Scientist: A lone tryptophan stands out at this site, near methionines and arginines. The target is UPF0102 protein E2O51_02300, from a Gammaproteobacteria bacterium: MTRQASGHSWEAVARDYLQTRGLRILKQRYRCRLGELDLVCSDGATIVIVEVRARKKGSLASAIESVDRKKRRKIIMATQHLLMCNPQWNTQPLRFDVFAVSDIDTTTPQFQWMQNAFDAD

The starting design is an 84-residue minibinder: SEEELRRMFRRALKFLRDQLDDLEENDDEEIDEEEREILIEAARNLISLRRQFADSPPPEYQEAYDRFREFLEKLSNGSPFPFQ

Modelled complex:
Amino acid sequence: MTRQASGHSWEAVARDYLQTRGLRILKQRYRCRLGELDLVCSDGATIVIVEVRARKKGSLASAIESVDRKKRRKIIMATQHLLMCNPQWNTQPLRFDVFAVSDIDTTTPQFQWMQNAFDAD
Amino acid sequence: SEEELRRMFRRALKFLRDQLDDLEENDDEEIDEEEREILIEAARNLISLRRQFADSPPPEYQEAYDRFREFLEKLSNGSPFPFQ
């Protein structure tokens, strides 16, 4: 999603969408030496880690499936680092979402917000 | 508060155990340096949290501690990691 020409635009689209749906944005592009989280949000008391996946072609299901086991592990590990650095969040419920975008090079990109897309275990 | 510390301890312990399980189940994959550093820091955090309690550690803690030590020794050619 962080591609050169429009690398941050789909993250901004996801951020704006999620805000209109009631989430509060806590961090964007949280980076540590160990990994990067696209969006860190709260939904009430729940900390929500949102991975933004964008693809030129394909179904939304295919975009969602592109978050493979190795990527999930890196997201989970970066989240652990985030929580160690922000202990005020470390006692809150935690959820991992995927914001999928397909047909990004068309005039009608398709969006799907998949809550609880994968587990931390 | 103590309740918050116990929640943090349980989350840290669960994280370490889950990652060790994943690494054992996928032993054909090498862990990169960044992932190793996260695990080391998570283990240090777990140990630090444990030291804040006066009671006996649960068996799951000792098991995870031992498994993590073995994991590090394999990666570091036996050089000890200072767990204090």

Colleague: Every structure and binding outcome here is computed, not measured. Each variant is compared with the template, the best design so far.

Scientist: In the binder's first helix, Phe15 rests against target Ile76, Met77 and Gln80. What does Phe15 to Tyr do?

Colleague: It gives a predicted loss, with no reliable placement of the binder. The added hydroxyl may be hard to accommodate on this largely nonpolar patch.

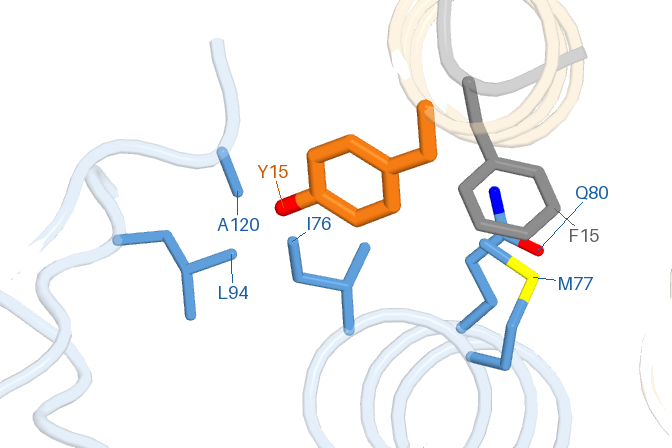
Phe15 to Tyr near target Ile76, Met77 and Gln80, with the old side chain gray, the new one orange and target residues blue. Here and below, any dashes link polar atoms that lie close in one sampled model; some don't hold up in repeat predictions, and the text doesn't count them.

Scientist: Binder Arg11, on the same helix, touches target Leu83 and hydrogen-bonds to Asn90 and the backbone of Asn90 and Gln92. What about Arg11 to Leu?

Colleague: That is predicted to be severely damaging, and the pose becomes uncertain. Leucine's side chain cannot donate hydrogen bonds, which probably matters here.

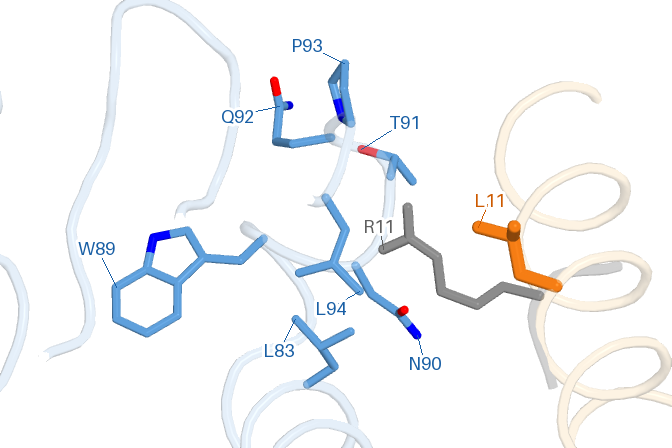
Arg11 to Leu, overlaid on the earlier pose, near target Leu83, Asn90 and Gln92.

Scientist: And Arg11 to Ile together with Asp18 to Asn? Binder Asp18 lies against target Asp121.

Colleague: The pair scores below the template, with no dependable pose. Isoleucine also lacks arginine's donors, though the two effects cannot be separated.

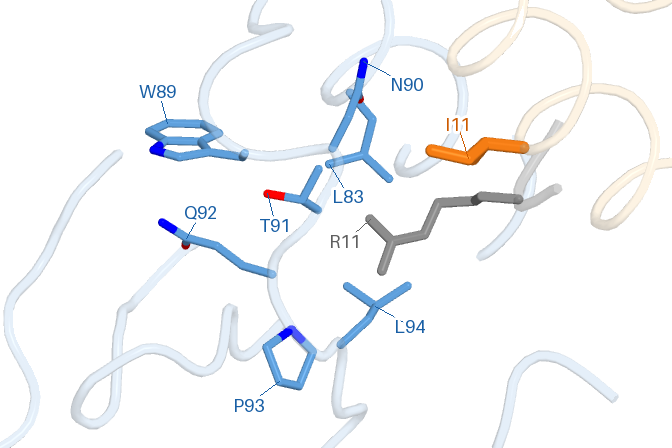
Arg11 to Ile near target Leu83, Asn90 and Gln92.

Scientist: Further along, binder Asp22 forms salt bridges with target Arg69 and Arg73. How does Asp22 to Trp fare?

Colleague: It brings a large predicted gain and becomes the template. Trp22 lies against Arg73, while binder Glu25 takes up a salt bridge with Arg69. A broad aromatic ring plausibly suits arginine's long chain and flat, charged tip.

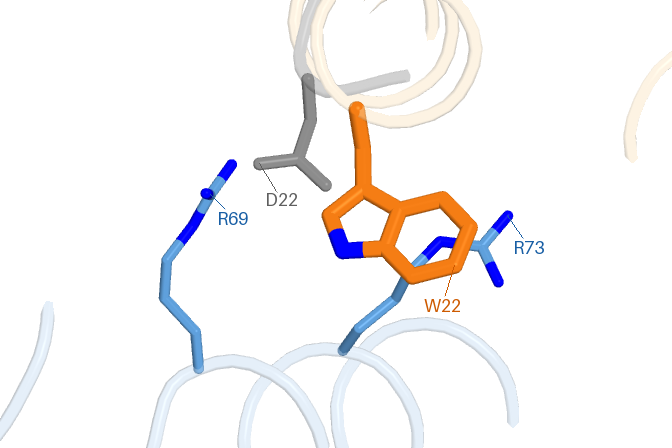
Asp22 to Trp beside target Arg69 and Arg73.

Scientist: What about Arg11 to Gln with Glu41 to Met? Arg11 keeps its hydrogen bonds and now touches target Leu94, while Glu41, in the binder's second helix, meets target Met84.

Colleague: Together they are expected to hurt badly. Met41 still meets Met84, but Gln11 has no lasting contact. Glutamine may be too short, although neither mutation is isolated.

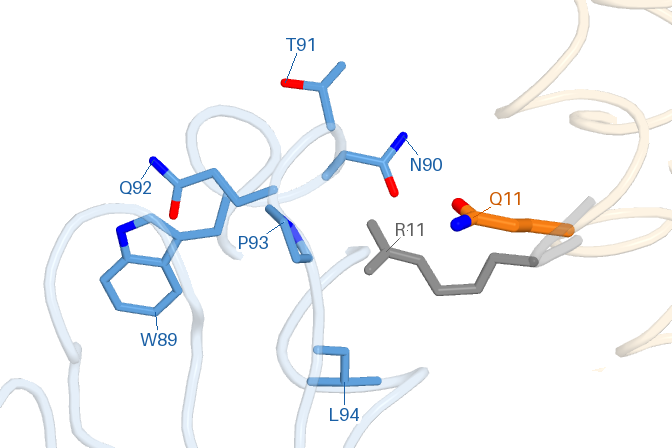
Arg11 to Gln near target Asn90, Gln92 and Leu94.

Scientist: Take Phe15 to Tyr on this template, where Phe15 still touches target Ile76, Met77 and Gln80.

Colleague: It is predicted to be very harmful, again without a trustworthy pose. The hydroxyl seems unwelcome in both backgrounds.

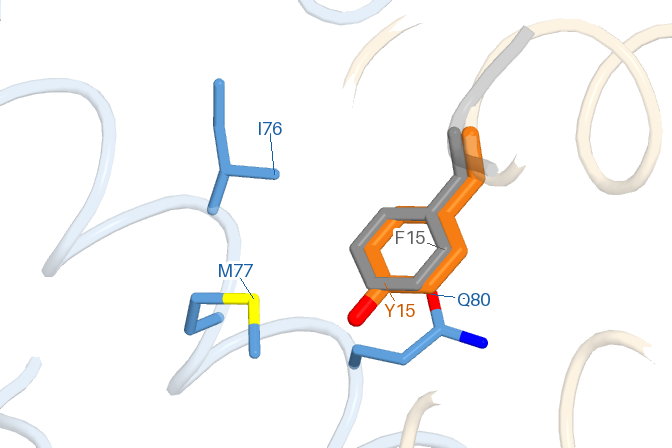
Phe15 to Tyr, overlaid on the earlier pose, beside target Ile76, Met77 and Gln80.

Scientist: Binder Met8, early in the first helix, contacts target Thr91. What happens with Met8 to Arg?

Colleague: That is predicted to be advantageous and is carried forward. Arg8 keeps the Thr91 contact, and binder Lys14 gains a salt bridge with target Asp119, though binder Asp18 also approaches that like charge. A long, polar side chain may suit this loop.

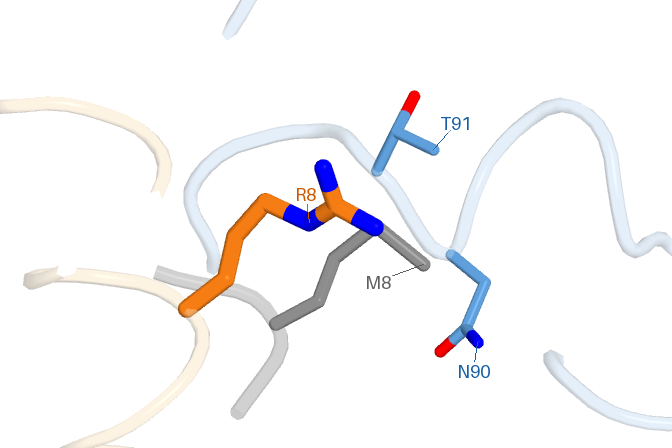
Met8 to Arg beside target Asn90 and Thr91.

Scientist: With Arg8 against target Thr91, what does Arg8 to Lys do?

Colleague: It scores far below the template. Lys8 only grazes target Asn90 and Thr91, and the Lys14 salt bridge disappears. Positive charge alone seems insufficient; arginine's reach and broad tip may matter.

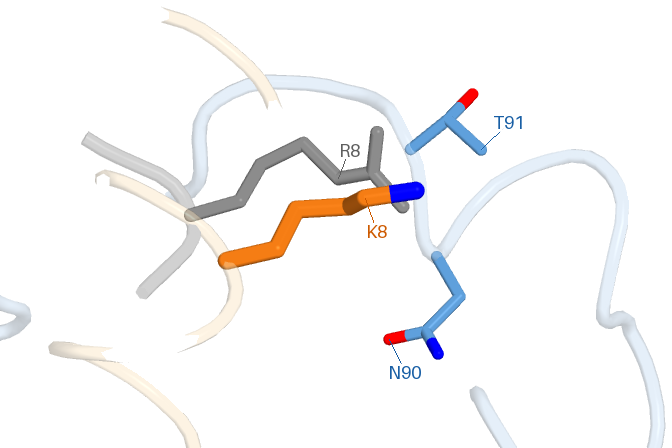
Arg8 to Lys beside target Asn90 and Thr91.

Scientist: In the binder's second helix, Glu34 touches target Cys32, Arg33 and His81, hydrogen-bonding to His81 and the backbone of Arg33 and Leu34. What about Glu34 to Ser?

Colleague: The result is a large predicted loss. Ser34 touches and hydrogen-bonds only to Arg33, and the Lys14 salt bridge goes too. Serine is probably too short to span the network of this pose.

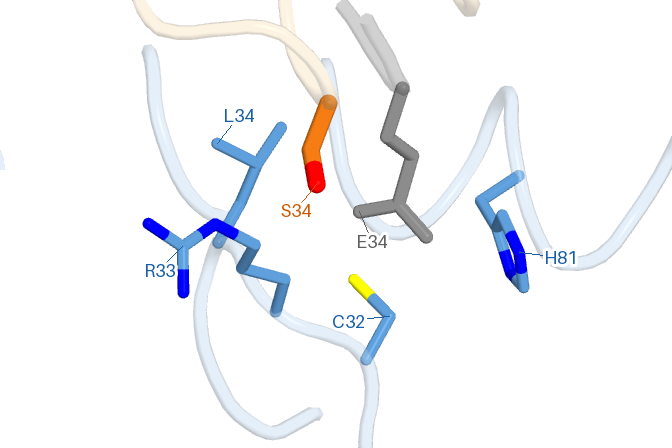
Glu34 to Ser near target Cys32, Arg33, Leu34 and His81.

Scientist: Consider Gln19 to Leu with Glu35 to Phe, in the binder's first and second helices. Both original residues touch target Met77 and pair with Arg73, Gln19 by hydrogen bond and Glu35 by salt bridge. Glu35 also touches target Leu34.

Colleague: The combination is predicted to be helpful and becomes the template. The binder shifts, and both new side chains settle against target Leu34. Binder Glu4 and Arg7 gain contact with target Thr91, while Phe15 leaves target Ile76 and Lys14 loses its salt bridge. Covering a hydrophobic leucine may outweigh the lost polar bonds, but neither mutation can take the credit alone.

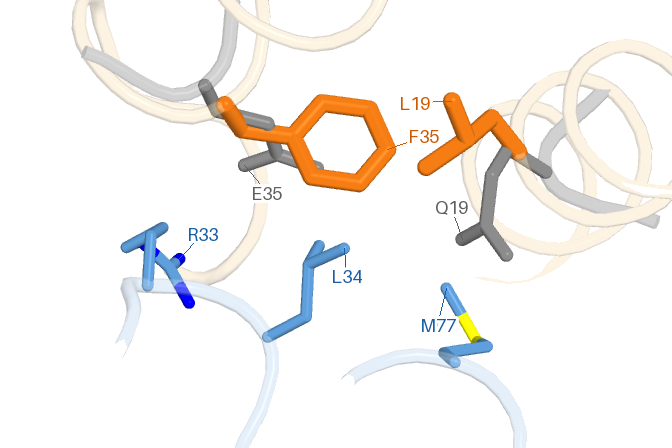
Glu35 to Phe and Gln19 to Leu, with the old binder overlaid on the new pose, near target Arg33, Leu34 and Met77.

Scientist: And Ile31 to Val with Glu33 to Ala? Ile31, in a binder loop, just brushes target Arg33, and binder Glu33 has no stable contact.

Colleague: They are predicted to be harmless, with no gain, so the template stays. Neither new residue engages the target, suggesting both positions are peripheral.

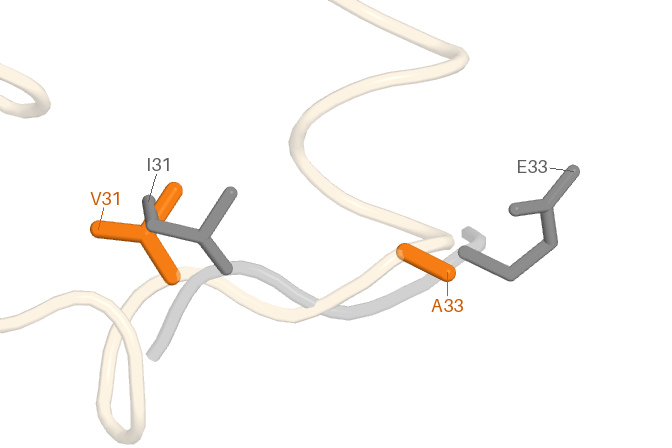
Ile31 to Val and Glu33 to Ala, with no target residue close enough to draw.

Scientist: Binder Glu34 now touches only target Arg33. What about Glu34 to Ala?

Colleague: It scores about level with the template and is not kept. Ala34 retains that contact. The shift has already removed glutamate's network, which may explain why shortening it now costs so little.

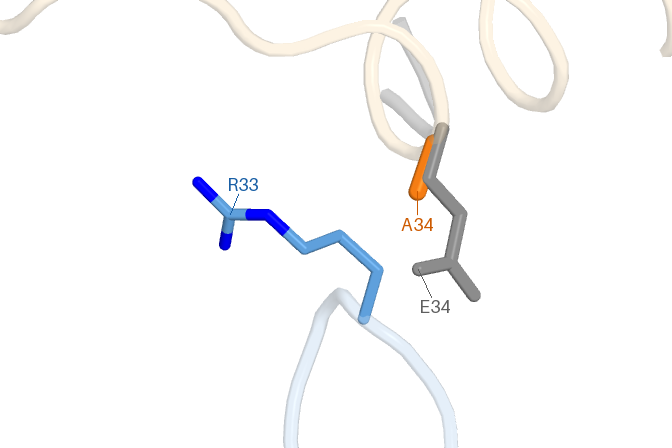
Glu34 to Ala beside target Arg33.

Scientist: Binder Asp18 now hydrogen-bonds to target Gln80, and binder Glu30, in the loop, bonds through its backbone to target Arg33. How do Asp18 to Asn and Glu30 to Ala fare?

Colleague: The pair is predicted to be tolerated, leaving the template unchanged. Asn18 keeps the Gln80 bond and touches target Met77, while Ala30 barely reaches Arg33. Position 18 apparently needs no charge.

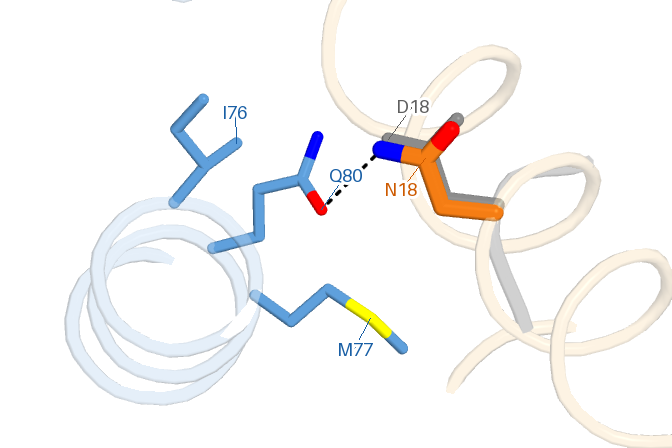
Asp18 to Asn near target Ile76, Met77 and Gln80.

Scientist: And Asp18 to Phe, at that same contact with target Gln80?

Colleague: That is expected to hurt greatly. Phe18 reaches target Ile76 and Met77 but loses the hydrogen bond. A small polar residue seems to fit better than a bulky ring.

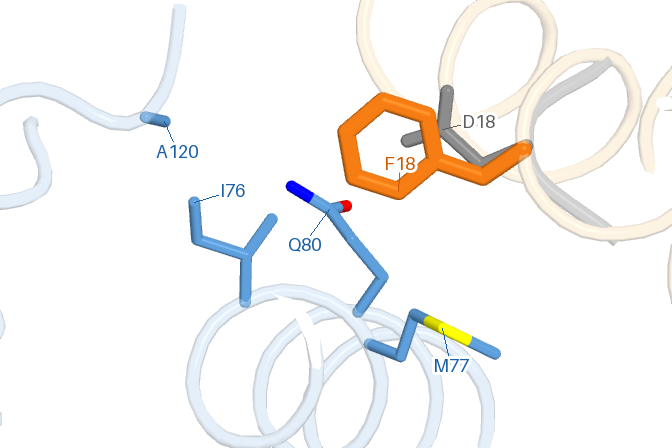
Asp18 to Phe near target Ile76, Met77 and Gln80.

Scientist: Glu70, in the binder's third helix, makes no consistent target contact. What does Glu70 to Lys do?

Colleague: It is predicted to be neutral and is not adopted. Lys70 also stays clear, presumably too far away for the charge reversal to matter.

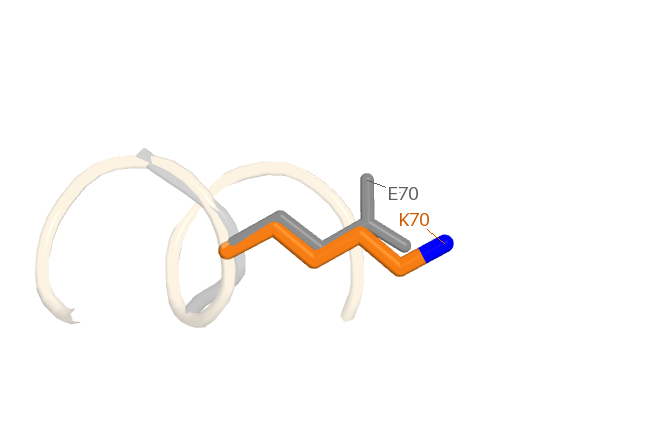
Glu70 to Lys, with no target residue close enough to draw.

Scientist: What about Glu30 to Ala with Leu75 to Val? Glu30 has its backbone bond to target Arg33, while Leu75, in the third helix, is off the interface.

Colleague: The variant scores about the same, so the template stands. Ala30 keeps the bond here, which needs no particular side chain, and Val75 stays away from the target.

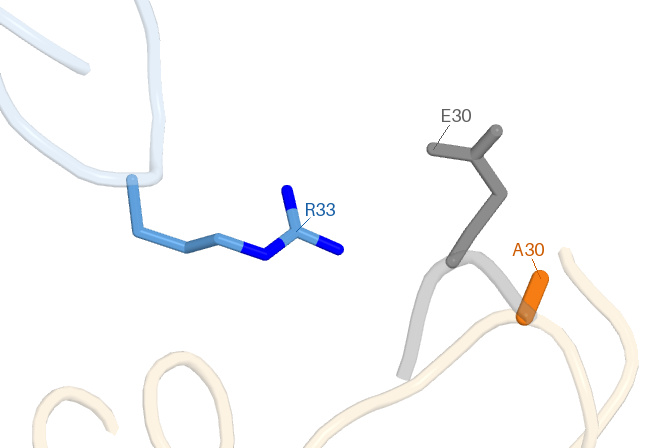
Glu30 to Ala beside target Arg33.

Scientist: Which design comes out best overall?

Colleague: The one carrying Met8 to Arg, Gln19 to Leu, Asp22 to Trp and Glu35 to Phe. It scores far above the start, with a confidently predicted interface: SEEELRRRFRRALKFLRDLLDWLEENDDEEIDEEFREILIEAARNLISLRRQFADSPPPEYQEAYDRFREFLEKLSNGSPFPFQ

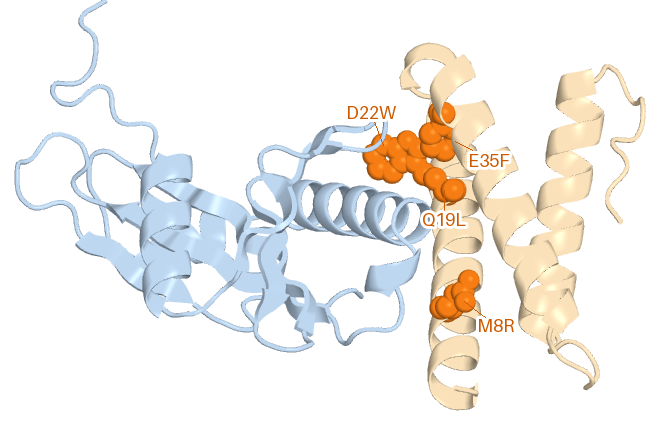
The whole final complex, with the target pale blue, the binder pale orange and side chains that differ from the start as orange spheres.

Scientist: So what does this target want from a binder?

Colleague: The predictions favor arginine at binder positions 8 and 11, the first against target Asn90 and Thr91, the second hydrogen-bonding to the backbone of Asn90 and Gln92. They favor Phe15 against target Leu34, Gln80, His81 and Met84, and the hydrophobic pair Leu19 and Phe35 on target Leu34. Trp22 covers target Arg73 and Met77, and a small polar residue at 18 bonds to Gln80.

They argue against lysine at 8, shorter uncharged residues at 11, tyrosine at 15 and phenylalanine at 18. Shortening binder Glu34 looks risky where it holds a hydrogen-bond network, while the peripheral mutations offer no predicted gain.